# Side-chain swaps in a nanobody directed at a Microbacterium DUF3168 protein

A helical glutamate, reached by the backbone of an entire nanobody turn, was the most distinctive residue of the site studied here. It belonged to the target, a DUF3168 domain-containing protein from Microbacterium, of which the sequence below may represent one domain. All structures and binding effects described here came from computational prediction, and none was measured.

Target sequence: MSSSVRAQVAAMLAPFVSDEWTVKPHTVKQVDTLARPTLFIEHTGIDPLEVSPFGHVQSTVVVTVLSHLTDYSKAEDALDVPVLELITDLDTDDRLEFRNARKTSVHDTYLGWAIELTVITAKETGDA

Starting nanobody (VHH): QVQLQESGGGLVQPGGSLRLSCAASGFTFSNYPMRWYRQAPGEEREFVAFIGRLGLSTNYADSVKGRFTISRDNGKNTLYLQMNSLKPEDTAVYFCVAVSKYGDRSWGQGTQVTVSS

Residues are numbered sequentially along each chain, without an antibody numbering scheme. In the starting model, that glutamate, Glu85, accepted hydrogen bonds from the binder's second complementarity-determining region (CDR2). Nearby, the target's Pro15 and Phe16 offered a nonpolar patch, followed by a loop whose Asp19 formed salt bridges with the binder's Arg35 and Arg105.

In each round, a script made one swap in the binder, and the variant was compared with the parent, meaning the best design up to that point.

## 1. p.Phe50Ile

The predicted result of p.Phe50Ile was a large loss in affinity. In the parent, this CDR2 phenylalanine lay against the target's Phe16, Val17 and Ser18, whereas the variant could not be placed on the target with confidence. Isoleucine is also hydrophobic, but probably could not replace the broad, flat face of the ring. The parent was retained.

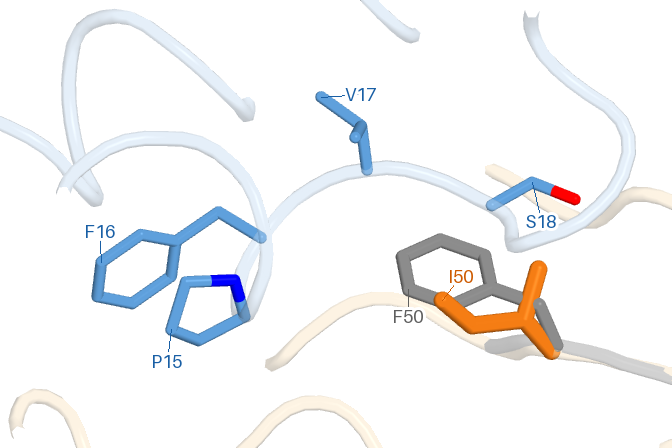
The p.Phe50Ile variant laid onto the parent's pose, with the old side chain in gray, the new one in orange and target residues Pro15, Phe16, Val17 and Ser18 in blue. These views use one predicted model apiece and draw its polar contacts as dashes; the description keeps to bonds found in a majority of the models.

## 2. p.Arg53Asn

Against the parent, the p.Arg53Asn variant was predicted to be about an equally good binder. Arg53 in CDR2 had formed hydrogen bonds with the target's Thr88 and a salt bridge with Asp89. The shorter, neutral asparagine gave these up but touched Asp89 and hydrogen-bonded to it. A positive charge thus seemed dispensable here. The swap was not adopted.

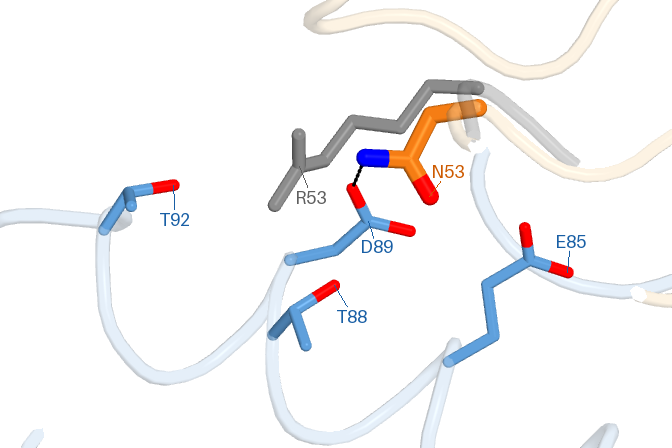
Position 53 in p.Arg53Asn, with target residues Glu85, Thr88, Asp89 and Thr92.

## 3. p.Gly55Asp

Introducing p.Gly55Asp produced looser modelled binding than the parent's. Gly55, in the CDR2 turn, had donated a backbone hydrogen bond to the target's Glu85. Aspartate only grazed that residue, and the binder's neighbouring Leu56 lost its backbone bond too. Glycine permits conformations that other residues find costly, so a side chain may have disturbed the turn, with repulsion between the acids a possible further burden. Glycine stayed.

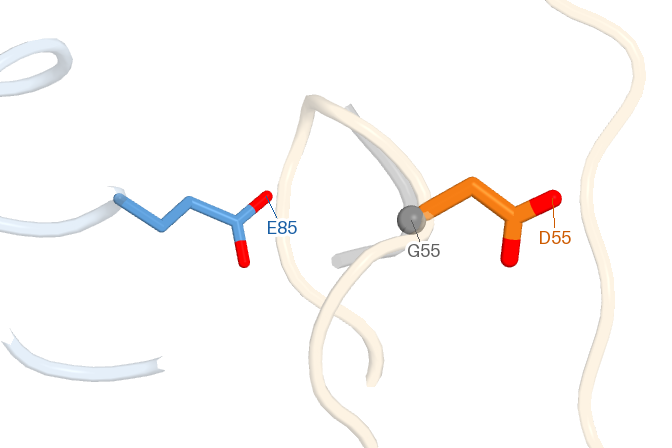
The p.Gly55Asp swap beside the target's Glu85.

## 4. p.Gly103Asn

Following p.Gly103Asn, predicted binding to the target was enhanced. The CDR3 glycine had scarcely reached the target's Pro15, whereas asparagine rested against it. Elsewhere, the binder's Ser57 lost its side-chain hydrogen bond to Glu85. The extra contact with the proline may have helped, although so small a change offered only a tentative explanation. This variant became the parent.

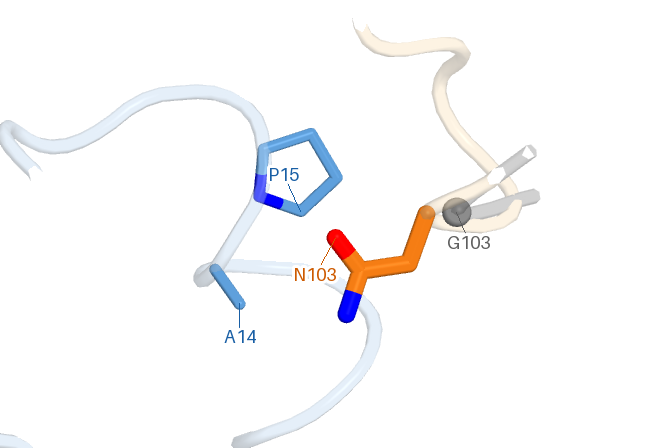
Position 103 in p.Gly103Asn, with target residues Ala14 and Pro15.

## 5. p.Gly55Trp

Computed binding after p.Gly55Trp was sharply reduced. Tryptophan lost the glycine's backbone hydrogen bond to the target's Glu85 and offered almost no contact in return. On the binder, Ser57 regained its bond to Glu85, but Pro33 lost touch with the target's Pro15. A neutral residue had now also fared poorly in this turn, suggesting that the difficulty lay in having a side chain at all. The swap was discarded.

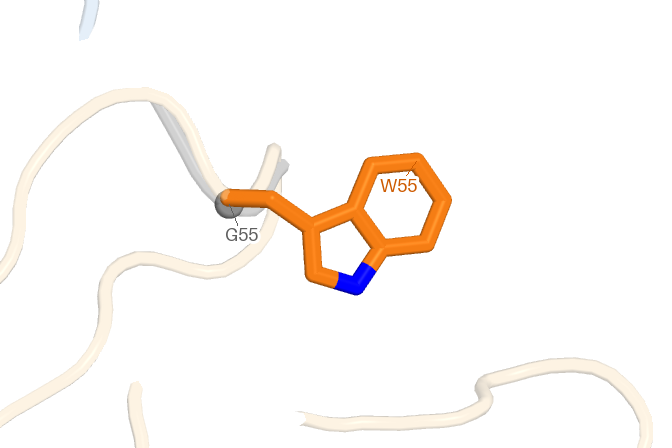
The p.Gly55Trp swap, with no target residue close enough to be drawn.

## 6. p.Lys101Thr

For p.Lys101Thr, the prediction was a large drop in affinity. In the current parent, this CDR3 lysine lay against the target's Phe16. Threonine merely brushed Ala11 and Pro15, and the binder's Asn103 lost its contact with Pro15. Lysine carries a long hydrocarbon stem beneath its charge, and the short, branched replacement probably lacked that reach. Lysine was kept.

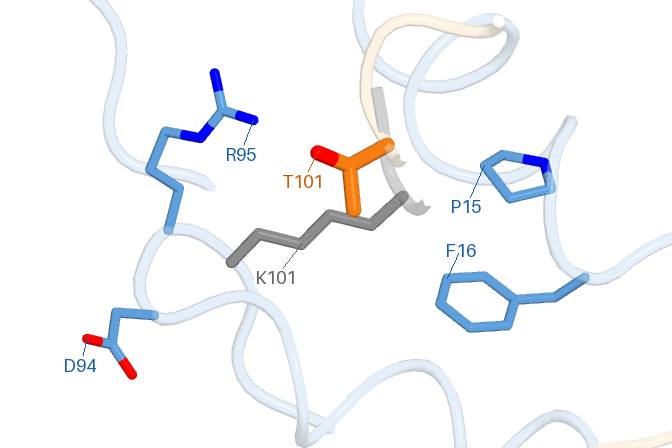
The p.Lys101Thr swap, with target residues Pro15, Phe16, Asp94 and Arg95.

## 7. p.Arg53Leu

Relative to the parent, the p.Arg53Leu variant was expected to be the stronger binder. Leucine preserved arginine's contacts with the target's Phe16 and Asp89 and its backbone hydrogen bond to Glu85. It surrendered the Thr88 hydrogen bond and the Asp89 salt bridge, but added a backbone bond to Asp89. Elsewhere on the binder, Ser57 settled against Glu85 as Leu56 ceased to lean on it, and Lys101 reached Asp93.

Exposed salt bridges often contribute little, because both partners must shed water, and a compact nonpolar side chain may have seated the loop better. Leu53 was carried forward.

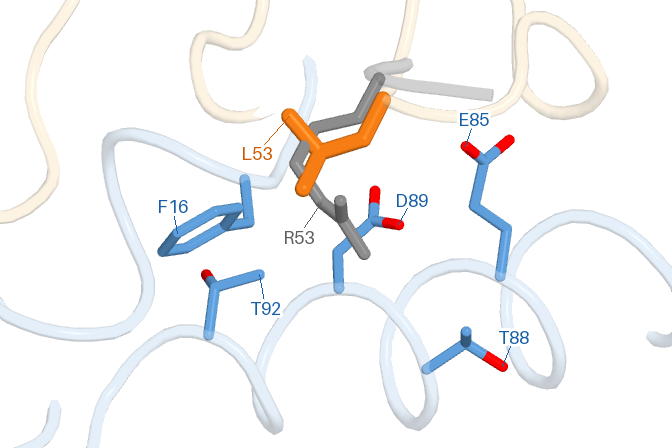
Position 53 in p.Arg53Leu, with target residues Phe16, Glu85, Thr88, Asp89 and Thr92.

## 8. p.Pro33Arg

Placing p.Pro33Arg in the binder produced far looser predicted binding. The CDR1 proline had nestled against the target's Pro15 and Phe16, and no reliable complex emerged with arginine in its place. A long, charged side chain was probably a poor match for this close, nonpolar contact, and proline's rigidity may also have mattered. The parent was unchanged.

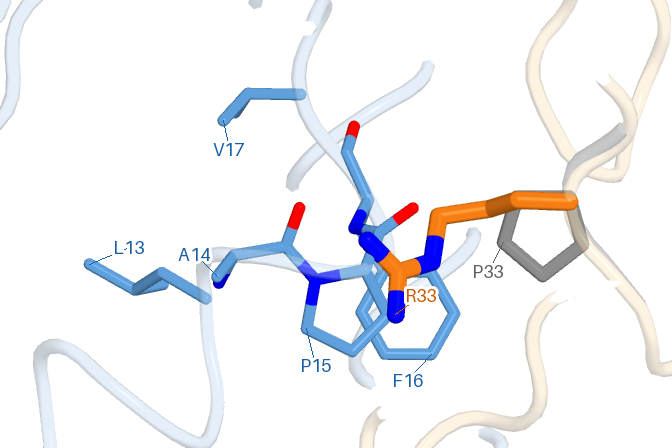
The p.Pro33Arg variant laid onto the parent's pose, with target residues Leu13 to Val17.

## 9. p.Ser57Val

After p.Ser57Val, modelled binding was greatly reduced. Like serine, valine at this CDR2 position touched the target's Pro82 and Glu85 and made a backbone hydrogen bond to the latter. The binder's Leu53 lost contact with Phe16, while Arg35 drew closer to Asp19. These modest shifts did not explain so large an effect. Serine remained.

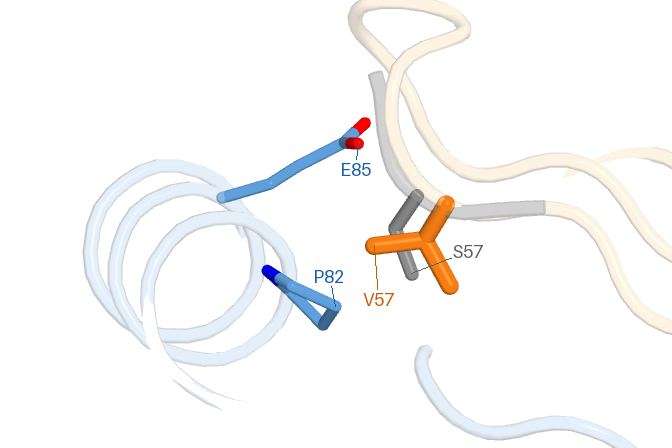
The p.Ser57Val swap, with target residues Pro82 and Glu85.

## 10. p.Asn103Gly

The reversion p.Asn103Gly was predicted to make no real difference to affinity. With glycine restored in CDR3, the contact with the target's Pro15 again became marginal. The advantage seen in round 4 was therefore not reproduced in this parent, suggesting that it depended on context or was less secure than it first appeared. Asn103 stayed in place.

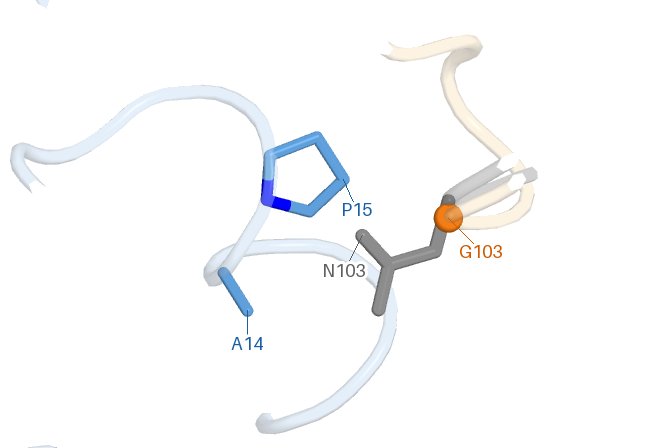
Position 103 in p.Asn103Gly, with target residues Ala14 and Pro15.

## 11. p.Leu53Ile

The p.Leu53Ile variant was computed to bind about as well as the parent. Isoleucine reproduced leucine's contacts with the target's Phe16 and Asp89, along with the backbone hydrogen bonds to Glu85 and Asp89. This CDR2 position appeared to suit a medium-sized aliphatic residue regardless of its branching. Leucine was retained.

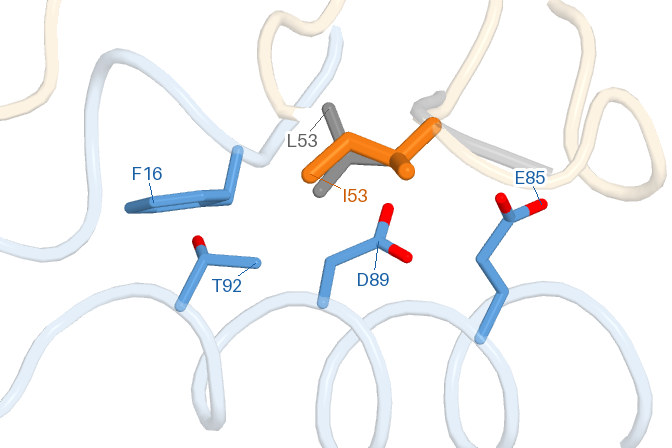
The p.Leu53Ile swap, with target residues Phe16, Glu85, Asp89 and Thr92.

## 12. p.Leu56Ser

Compared with the parent, p.Leu56Ser produced roughly equivalent predicted binding. Leu56 in CDR2 had held the target's Glu85 through its backbone alone. Serine kept that hydrogen bond and added one from its hydroxyl, to no evident benefit, perhaps because the new bond merely replaced one to water. The swap was not carried forward.

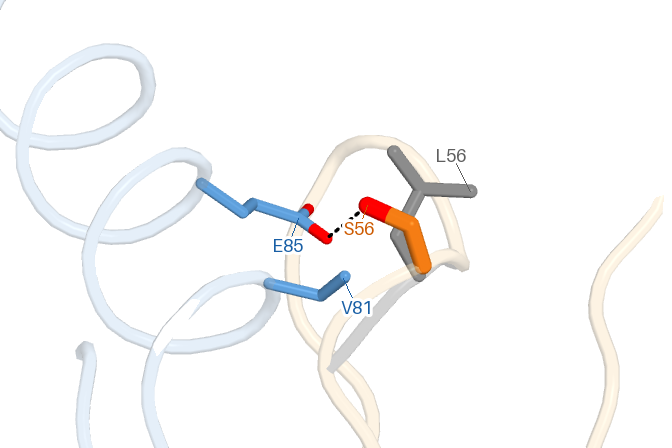
The p.Leu56Ser swap, with target residues Val81 and Glu85.

## 13. p.Ser57Tyr

With p.Ser57Tyr, binding to the target was predicted to be enhanced. Tyrosine kept serine's contacts with the target's Pro82 and Glu85, including the backbone hydrogen bond. It also extended to Val17, Ser18 and Trp21, and hydrogen-bonded to the backbone of Ser18. Its ring thus bridged the helix and the adjacent loop, a span beyond serine or valine, which plausibly accounted for the gain.

The binder's Leu53 lost its Phe16 contact here too, so that loss alone was unlikely to explain round 9. This variant became the parent.

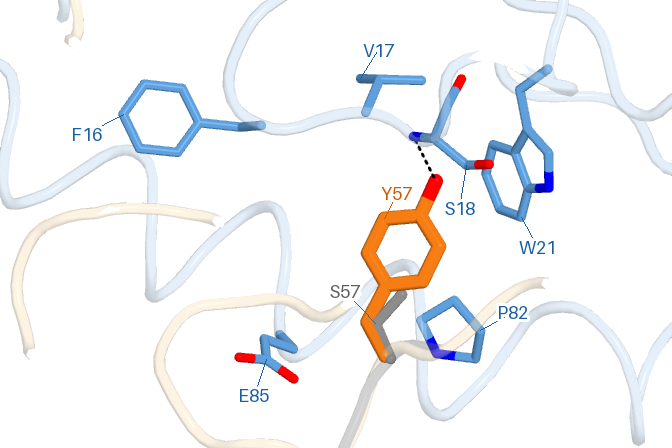
Position 57 in p.Ser57Tyr, with target residues Phe16, Val17, Ser18, Trp21, Pro82 and Glu85.

## 14. p.Asn103Trp

Expected binding after p.Asn103Trp was severely reduced. Asparagine had rested on the target's Pro15, but the tryptophan variant yielded no trustworthy binding arrangement. Since both glycine and asparagine had been accommodated, the likeliest inference was that the large indole had no room between CDR3 and the target helix. The parent stood.

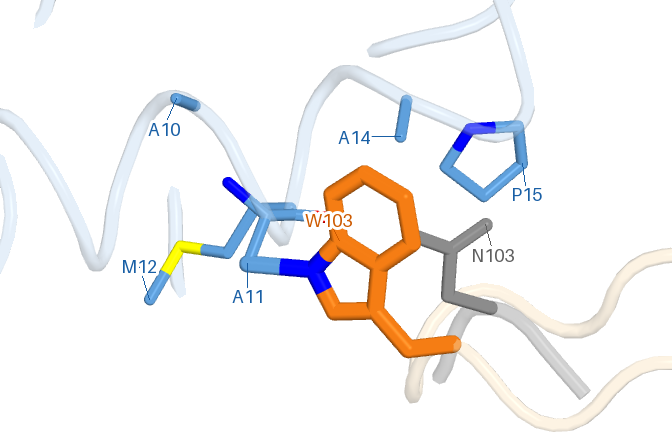
The p.Asn103Trp variant laid onto the parent's pose, with target residues Ala10, Ala11, Met12, Ala14 and Pro15.

## 15. p.Gly55Val

The calculations pointed to a large loss in affinity for p.Gly55Val. Valine kept the backbone hydrogen bond to the target's Glu85 and pressed against both Leu84 and Glu85. However, the binder's Leu54 no longer leaned on Glu85, and Tyr57 lost its Val17 contact and its hydrogen bond to Ser18. As with aspartate and tryptophan, a side chain here seemed to unsettle interactions elsewhere. Glycine was preserved.

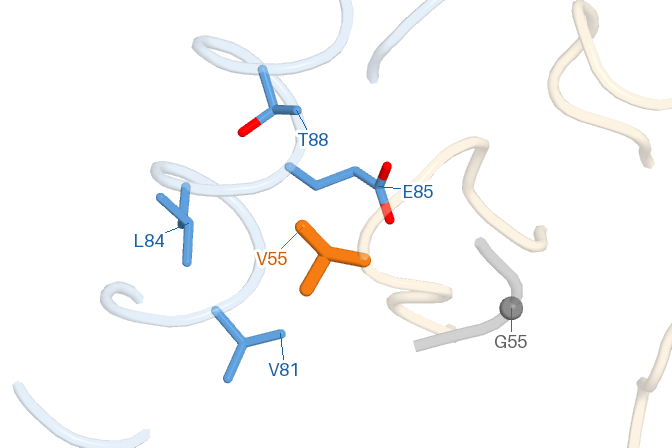
The parent laid onto the pose of p.Gly55Val, with target residues Val81, Leu84, Glu85 and Thr88.

## 16. p.Lys101Arg

Beside the parent, the p.Lys101Arg variant was predicted to be a comparable binder. By now, Lys101 in CDR3 touched the target's Phe16 and Asp93, formed a salt bridge with Asp94 and made a backbone hydrogen bond to Arg95. Arginine kept the Phe16, Asp94 and Arg95 interactions, adding a salt bridge to Asp93 and a hydrogen bond to the Thr92 backbone. Its charge also came close to that of Arg95, which may have offset those additions. Lysine was retained.

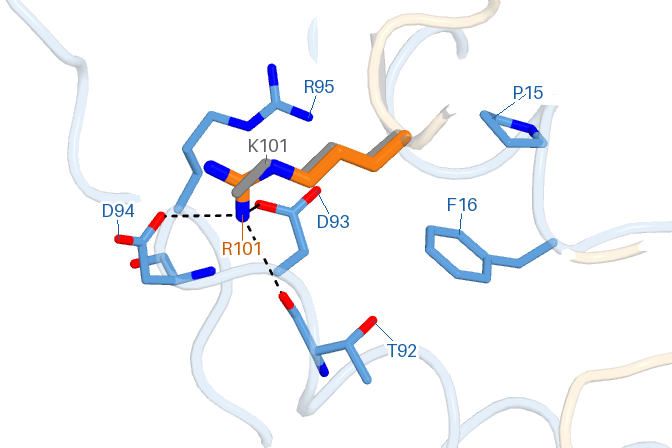
The p.Lys101Arg swap, with target residues Pro15, Phe16, Thr92, Asp93, Asp94 and Arg95.

## The final design and the requirements of the site

The best design overall was the variant from round 13, p.Arg53Leu+p.Ser57Tyr+p.Gly103Asn. It was predicted to bind far better than the starting nanobody, and its interface was modelled with confidence.

Final sequence: QVQLQESGGGLVQPGGSLRLSCAASGFTFSNYPMRWYRQAPGEEREFVAFIGLLGLYTNYADSVKGRFTISRDNGKNTLYLQMNSLKPEDTAVYFCVAVSKYNDRSWGQGTQVTVSS

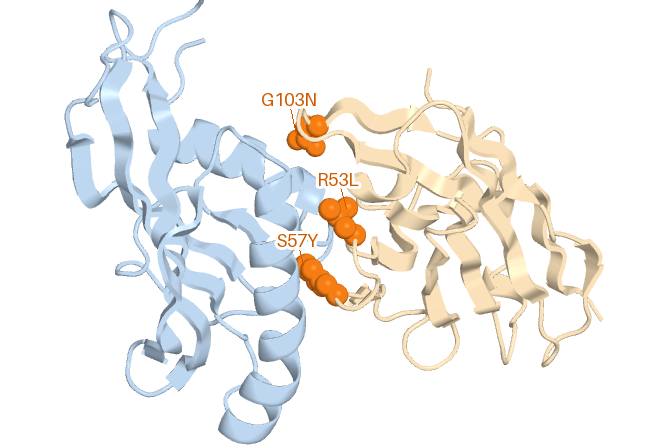
The final complex, with the target in pale blue, the binder in pale orange and the side chains that differ from the start as orange spheres.

At the target's Glu85, the predictions favored a CDR2 turn that offered backbone hydrogen bonds, with glycine at binder position 55. Around that turn, they favored leucine or isoleucine at 53 and a tyrosine at 57 reaching from the helix to Ser18 and Trp21. Position 56 accepted leucine or serine.

Over the target's Pro15 and Phe16, the predictions favored the binder's Pro33, the aromatic Phe50 and a small residue at 103, where asparagine's edge over glycine was uncertain. Position 101 called for a long, basic side chain able to reach Phe16 and the acidic Asp93 and Asp94. The binder's Arg35, Tyr37, Phe47 and Arg105 surrounded Asp19 in both the starting and final models, but were never varied.

Extra polar contacts did not in themselves improve predicted binding. The changes to avoid, on these predictions, were a side chain at 55, bulk at 33 or 103, and small branched replacements at 50, 57 or 101.